An arginine on a loop marks one edge of the site, beside two helices that present leucine and isoleucine side chains among charged neighbours. The target is an acylphosphatase from Pygmaiobacter massiliensis, and the binder is a helical minibinder of 63 residues. All structures and effects on binding described here come from a prediction model, and none is a laboratory measurement.

Target: MRKIERRELILEGSVQGVGLRWFAKTTAERIGLTGWVENQENGTVTIEVQGPCGQIDLFCEILQAGRAFISVEQMQQRKLPLEKETQFIIR

Starting binder: MTEEEKMERIMEEYLKKIENAPEEERAEIFGQAMAEMEPFFKKGLLTKKARKYIRLMLKLVPQ

Folding the sequences together gives this model.
């Protein structure tokens, strides 16, 4: 059975002002994950993402692979309690 | 054939297709591969082997 998890991801690198939040939203929607993405004042990006753990792993791999101008140099992860949620949004 | 085996076979075939394609076609082929995974994603299915194939395809797609 696929285990449903919620994770906090903290991303460092070339991650603000480069289209990362939209990239995360479209990727999560395509893979079927819910949550949110938000720029932080310290230059990092925070994501909360929820869904089957293998799909979250794929989401992380796609973001770490990056795309033009987006470069995730560090990604910290921790588990969170599940939440009721139907969308992935940009905050 | 199980759903897991179907997904793995499909992703393996897409990896071969990307490996044999010109670089300018690879992003479109990757998009097609991800579209084929949509029914499996909706069931919450993604085997480690299929994920590995997707990761390998990502390395071949130009940034």
């Amino acid at each position: 059975m696929r285990k449903i998890e919620r994770r906090e991801l903290i991303l460092e690198g070339s991650v603000q002002g480069v289209g990362l939040r939209w990239f995360a939203k479209t990727t999560a929607e395509r893979i079927g994950l819910t949550g949110w993405v938000e720029n932080q004042e310290n230059g990092t990006v925070t994501i909360e993402v929820q869904g089957p753990c293998g799909q979250i792993d794929l989401f992380c791999e796609i973001l770490q692979a990056g795309r033009a101008f987006i470069s995730v140099e560090q990604m910290q992860q921790r588990k969170l309690p599940l939440e009721k949620e139907t969308q992935f949004i940009i905050r | 054939m199980t759903e897991e085996e179907k997904m793995e076979r499909i992703m393996e075939e897409y990896l071969k297709k990307i490996e044999n394609a010109p670089e300018e076609e690879r992003a479109e082929i990757f998009g097609q591969a991800m579209a084929e995974m949509e029914p499996f994603f909706k069931k919450g299915l993604l085997t480690k082997k299929a994920r590995k194939y997707i990761r390998l395809m990502l390395k071949l797609v130009p940034q």

Initially, binder Phe41, Leu46 and Ile54 gather around target Leu58, while binder Met34 rests against target Arg30. Each candidate is made from the working design, the best so far, and compared with it.

The first candidate changes glycine 31 to aspartate and scores far above the starting design. In the binder's second helix, the glycine only grazed target Arg30, whereas the aspartate forms a salt bridge with Arg67, the target's loop arginine. Binder Phe30 also gains contact with target Ile62, although binder Phe41 loses its hold on target Gln55. Pairing opposite charges probably drives the gain, and Asp31 enters the working design.

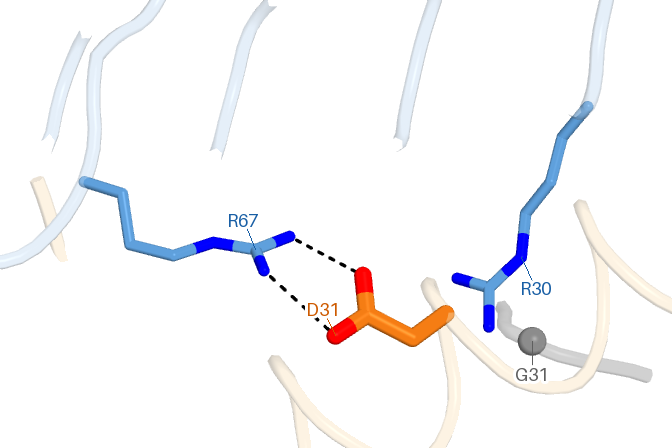
Glycine 31 to aspartate, with the old side chain gray, the new one orange, and target Arg30 and Arg67 blue. Each close-up shows one of several predicted models, with close polar atoms joined by dashes; the discussion ignores those that don't recur across predictions.

Changing phenylalanine 30 to arginine and methionine 34 to leucine gives a score below the working design. Binder Leu34 lies against target Arg30 and Ile62, where the methionine met target Ile31. At binder position 30, a ring resting on target Ile62 gives way to a positive charge near target Arg67. Repulsion is a plausible cause, though the edits are not separated.

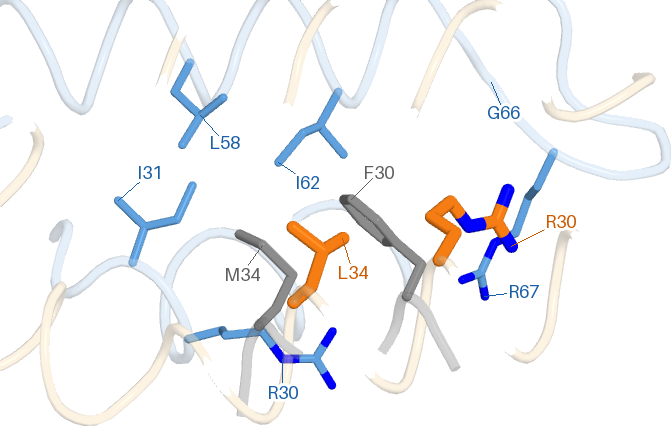
Phenylalanine 30 to arginine and methionine 34 to leucine, near target Arg30, Ile31, Ile62 and Arg67.

The next candidate combines alanine 35 to tryptophan with leucine 46 to tyrosine and scores far below the working design. Binder Ala35 had skimmed target Arg30, and the binder's loop residue Leu46 had nestled against target Gln55 and Leu58. The model now finds no reliable placement, so either large ring could be crowding the interface.

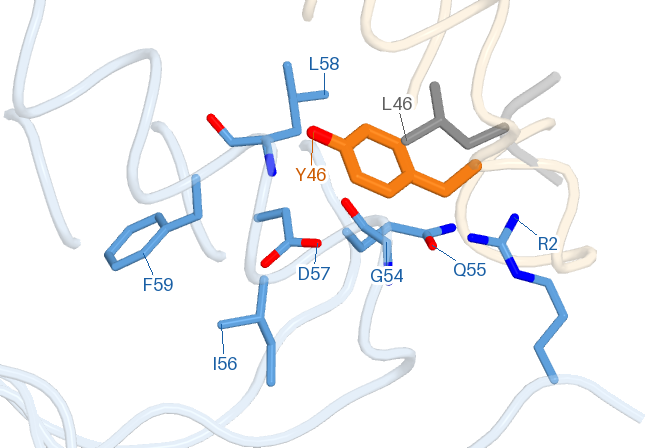
Leucine 46 to tyrosine, overlaid on the earlier pose near target Gln55 and Leu58.

With glutamine 63 to histidine, the score stays about level. The binder's last residue goes from brushing the target to hydrogen bonding with the backbone of its Ala65. A bond at a mobile chain end may be worth little, and the glutamine stays.

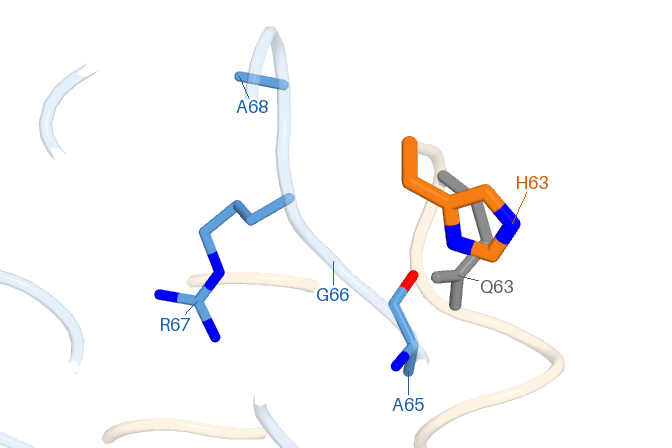
Glutamine 63 to histidine, beside target Ala65, Gly66, Arg67 and Ala68.

Glycine 44 to proline scores above the working design. The glycine, in the binder's loop, hardly reached target Gln55, and the proline makes no lasting target contact. Elsewhere, binder Met34 trades target Ile31 for Arg30 and Ile62, and binder Phe41 regains target Gln55. Proline restricts the backbone, so the benefit may come indirectly through loop shape. Pro44 is carried forward.

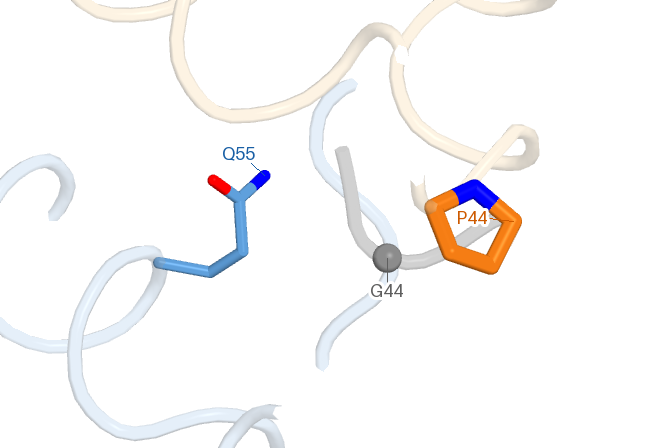
Glycine 44 to proline, near target Gln55.

Alanine 35 to histidine drops the score far below the working design. The alanine sat against target Arg30, but the histidine finds no stable partner. The binder shifts, and its Phe30 and Met34 both leave target Ile62. A ring seems to fit poorly here, and a new salt bridge from binder Arg51 to target Asp57 does not compensate.

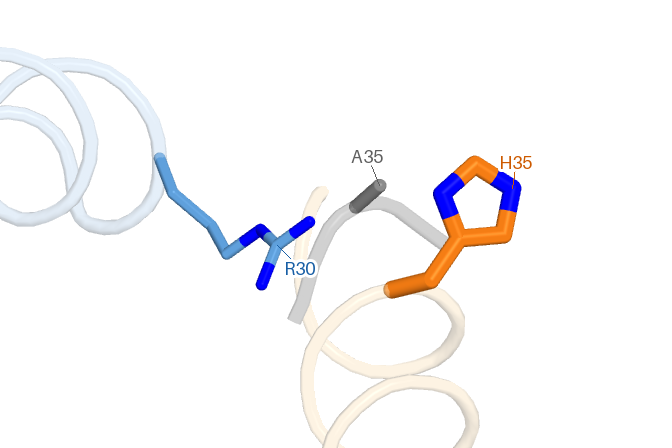
Alanine 35 to histidine, beside target Arg30.

A candidate with alanine 27 to glutamine scores below the working design. Both side chains, in the binder's second helix, only graze target Arg67. The binder moves and exchanges several contacts elsewhere, but the local contacts do not explain the decline.

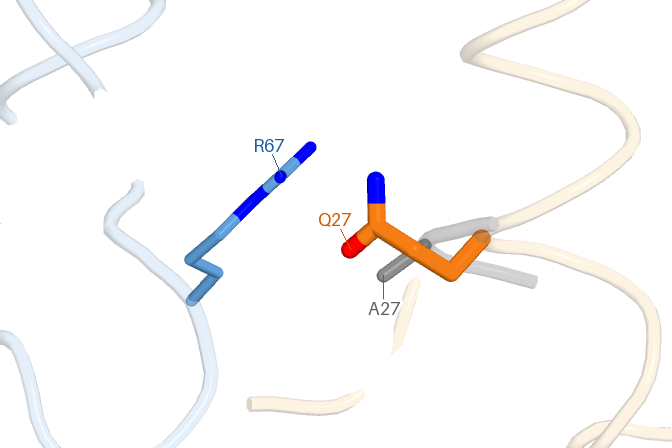
Alanine 27 to glutamine, near target Arg67.

Together, methionine 34 to leucine and alanine 35 to isoleucine score about even with the working design. Binder Leu34 keeps target Arg30 and Ile62 and adds target Ile31, while binder Ile35 leans on target Arg30 as the alanine did. Position 35 can therefore take a larger aliphatic group, at least alongside Leu34. Neither edit is kept.

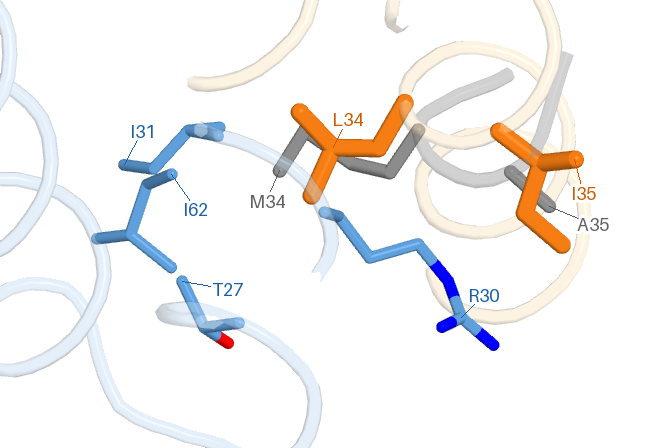
Methionine 34 to leucine and alanine 35 to isoleucine, with target Thr27, Arg30, Ile31 and Ile62.

Arginine 55 to asparagine scores far below the working design. From the binder's third helix, the arginine lay along target Leu58 and Glu61 and formed a salt bridge with the glutamate. Asparagine retains only a hydrogen bond to Glu61. The short, neutral amide presumably cannot replace a side chain that supplies both charge and a long packing surface.

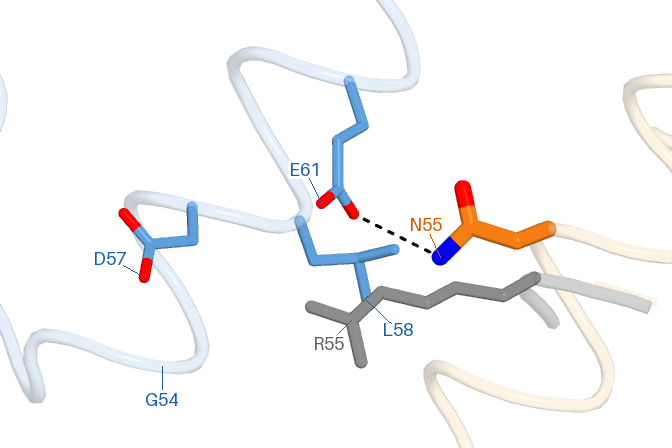
Arginine 55 to asparagine, with target Gly54, Asp57, Leu58 and Glu61.

After aspartate 31 to asparagine, the score lands far below the working design. The aspartate was paired with target Arg67, and with asparagine the model cannot place the binder confidently. The two side chains have nearly the same shape, which points to the importance of the negative charge.

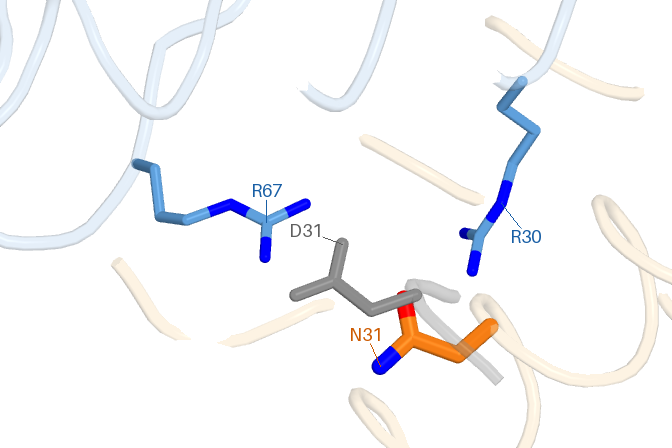
Aspartate 31 to asparagine, near target Arg30 and Arg67.

Pairing methionine 34 to leucine with glutamate 38 to isoleucine leaves the score essentially unchanged. Binder Leu34 again adds target Ile31, and binder Ile38 rests on target Arg30 as the glutamate did. That contact apparently needs no negative charge, perhaps because an arginine's stem is itself nonpolar. The working design stays as it is.

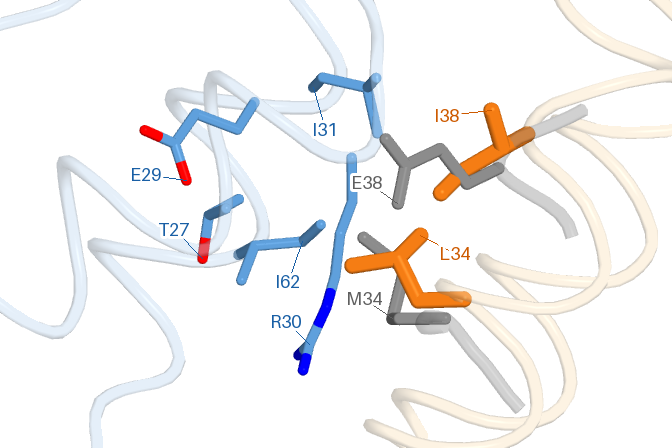
Methionine 34 to leucine and glutamate 38 to isoleucine, with target Glu29, Arg30, Ile31 and Ile62.

Aspartate 31 to glutamate scores far below the working design. The charge survives, but the longer side chain pairs with target Arg30 instead of Arg67, and binder Arg55 loses contact with target Leu58. Reach seems to matter as well as charge, since one extra carbon changes the partner.

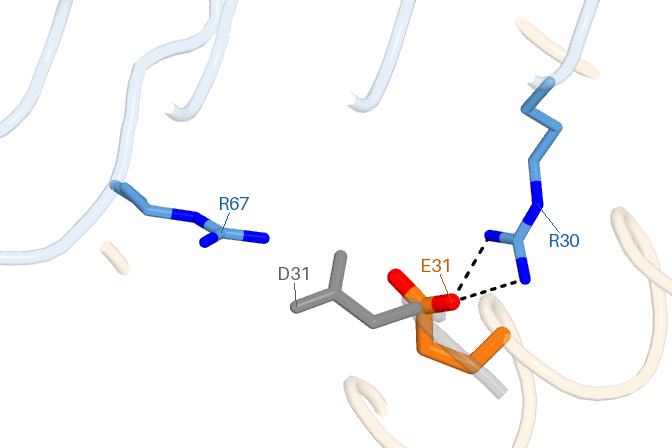
Aspartate 31 to glutamate, with target Arg30 and Arg67.

The candidate carrying glutamate 38 to serine and proline 44 to glycine scores above the working design. Binder Ser38 preserves the contact with target Arg30 and adds a hydrogen bond to its backbone, which a short hydroxyl group can do at close range. The restored Gly44 bonds through its backbone to target Arg2, where proline had no steady partner. As the binder shifts, its Phe41 makes a backbone hydrogen bond to target Gln55 and its Lys42 settles against target Gly32. Neither edit can be credited alone, and both are carried forward.

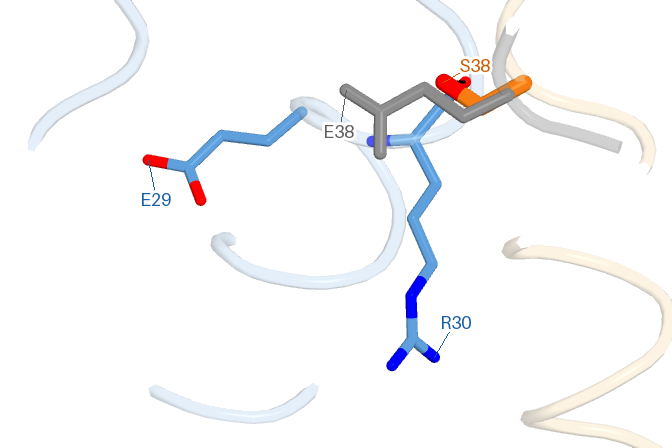
Glutamate 38 to serine, beside target Glu29 and Arg30.

Lysine 42 to tyrosine, made with leucine 58 to alanine, scores far below the working design. Binder Lys42 had lain against target Gly32, and binder Leu58 had covered target Ile62 and Ala65. No dependable pose remains. Added bulk at one position or lost hydrophobic surface at the other could be responsible.

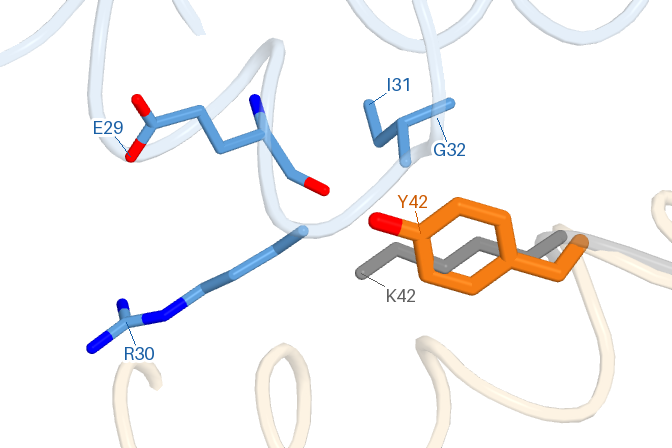
Lysine 42 to tyrosine, overlaid on the earlier pose near target Glu29, Arg30, Ile31 and Gly32.

Tried on this newer background, glutamine 63 to histidine scores about the same as the working design. Where the glutamine made only glancing contacts, the histidine touches target Ala65 and hydrogen bonds to its backbone. Again the extra bond brings no clear predicted benefit, and the edit is dropped.

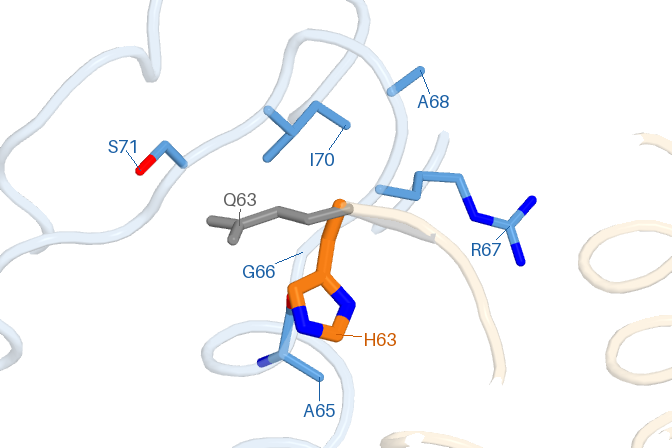
Glutamine 63 to histidine, near target Ala65, Arg67, Ala68 and Ile70.

Aspartate 31 to serine scores below the working design. The salt bridge to target Arg67 disappears, and the serine merely brushes target Arg30. This fits the view that the position needs a short, charged side chain.

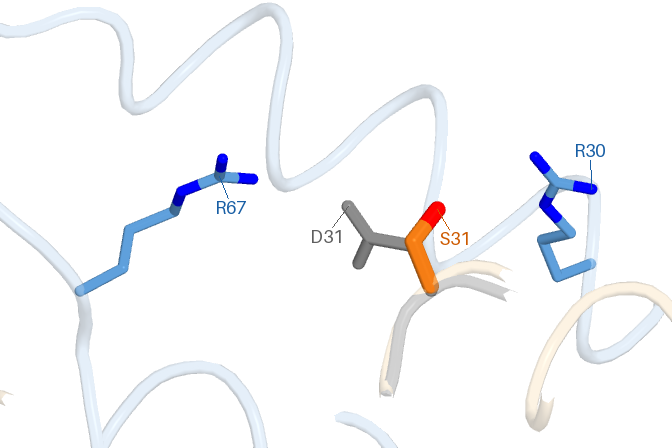
Aspartate 31 to serine, near target Arg30 and Arg67.

Lysine 52 to arginine scores on a par with the working design and is not kept. Neither side chain, in the binder's third helix, makes sustained contact with the target, and the charge is conserved.

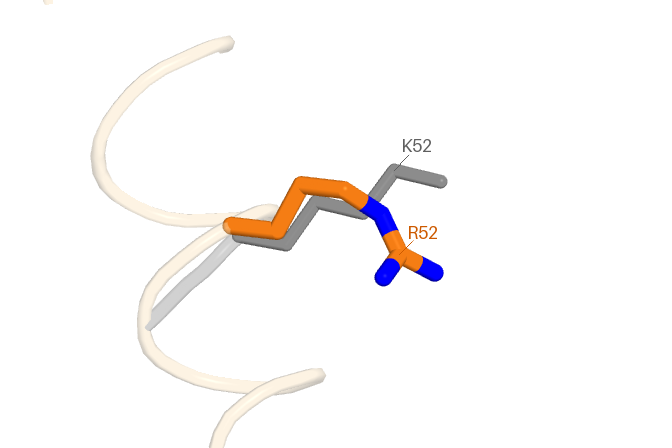
Lysine 52 to arginine, with no target residue close enough to be drawn.

The best design overall is the one made by glutamate 38 to serine and proline 44 to glycine. It differs from the start only at Asp31 and Ser38, scores far above it, and has a confidently predicted interface.

Final binder: MTEEEKMERIMEEYLKKIENAPEEERAEIFDQAMAEMSPFFKKGLLTKKARKYIRLMLKLVPQ

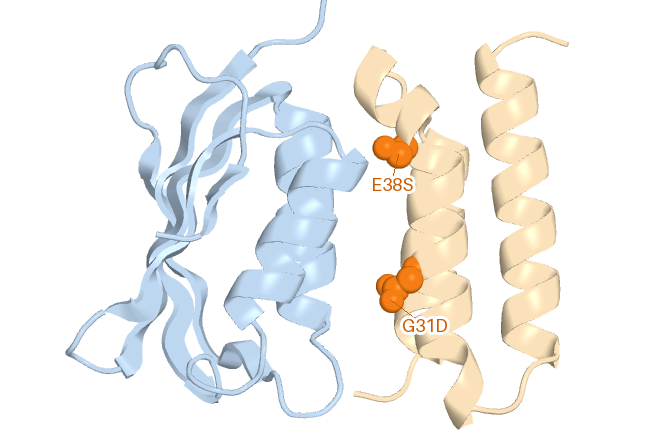
The final complex, with the target pale blue, the binder pale orange, and the side chains that differ from the start as orange spheres.

For this target, the predictions favor two charge pairs flanking a hydrophobic centre. Binder position 31 needs aspartate to meet target Arg67, and position 55 does much better with arginine than asparagine opposite target Glu61. Between them, binder Phe30, Met34, Phe41, Leu46, Ile54 and Leu58 cover target Ile31, Leu58 and Ile62, though most of these were not probed individually. Binder Ser38 with Gly44 adds hydrogen bonds involving the backbone, to target Arg30 and Arg2, while edits at binder positions 52 and 63 make little difference. The predictions argue against a neutral or longer side chain at binder position 31, a ring at 35 and glutamine at 27. More tentatively, because these edits came in pairs, they discourage positive charge at binder position 30, tyrosine at 42 or 46, and a small residue at 58.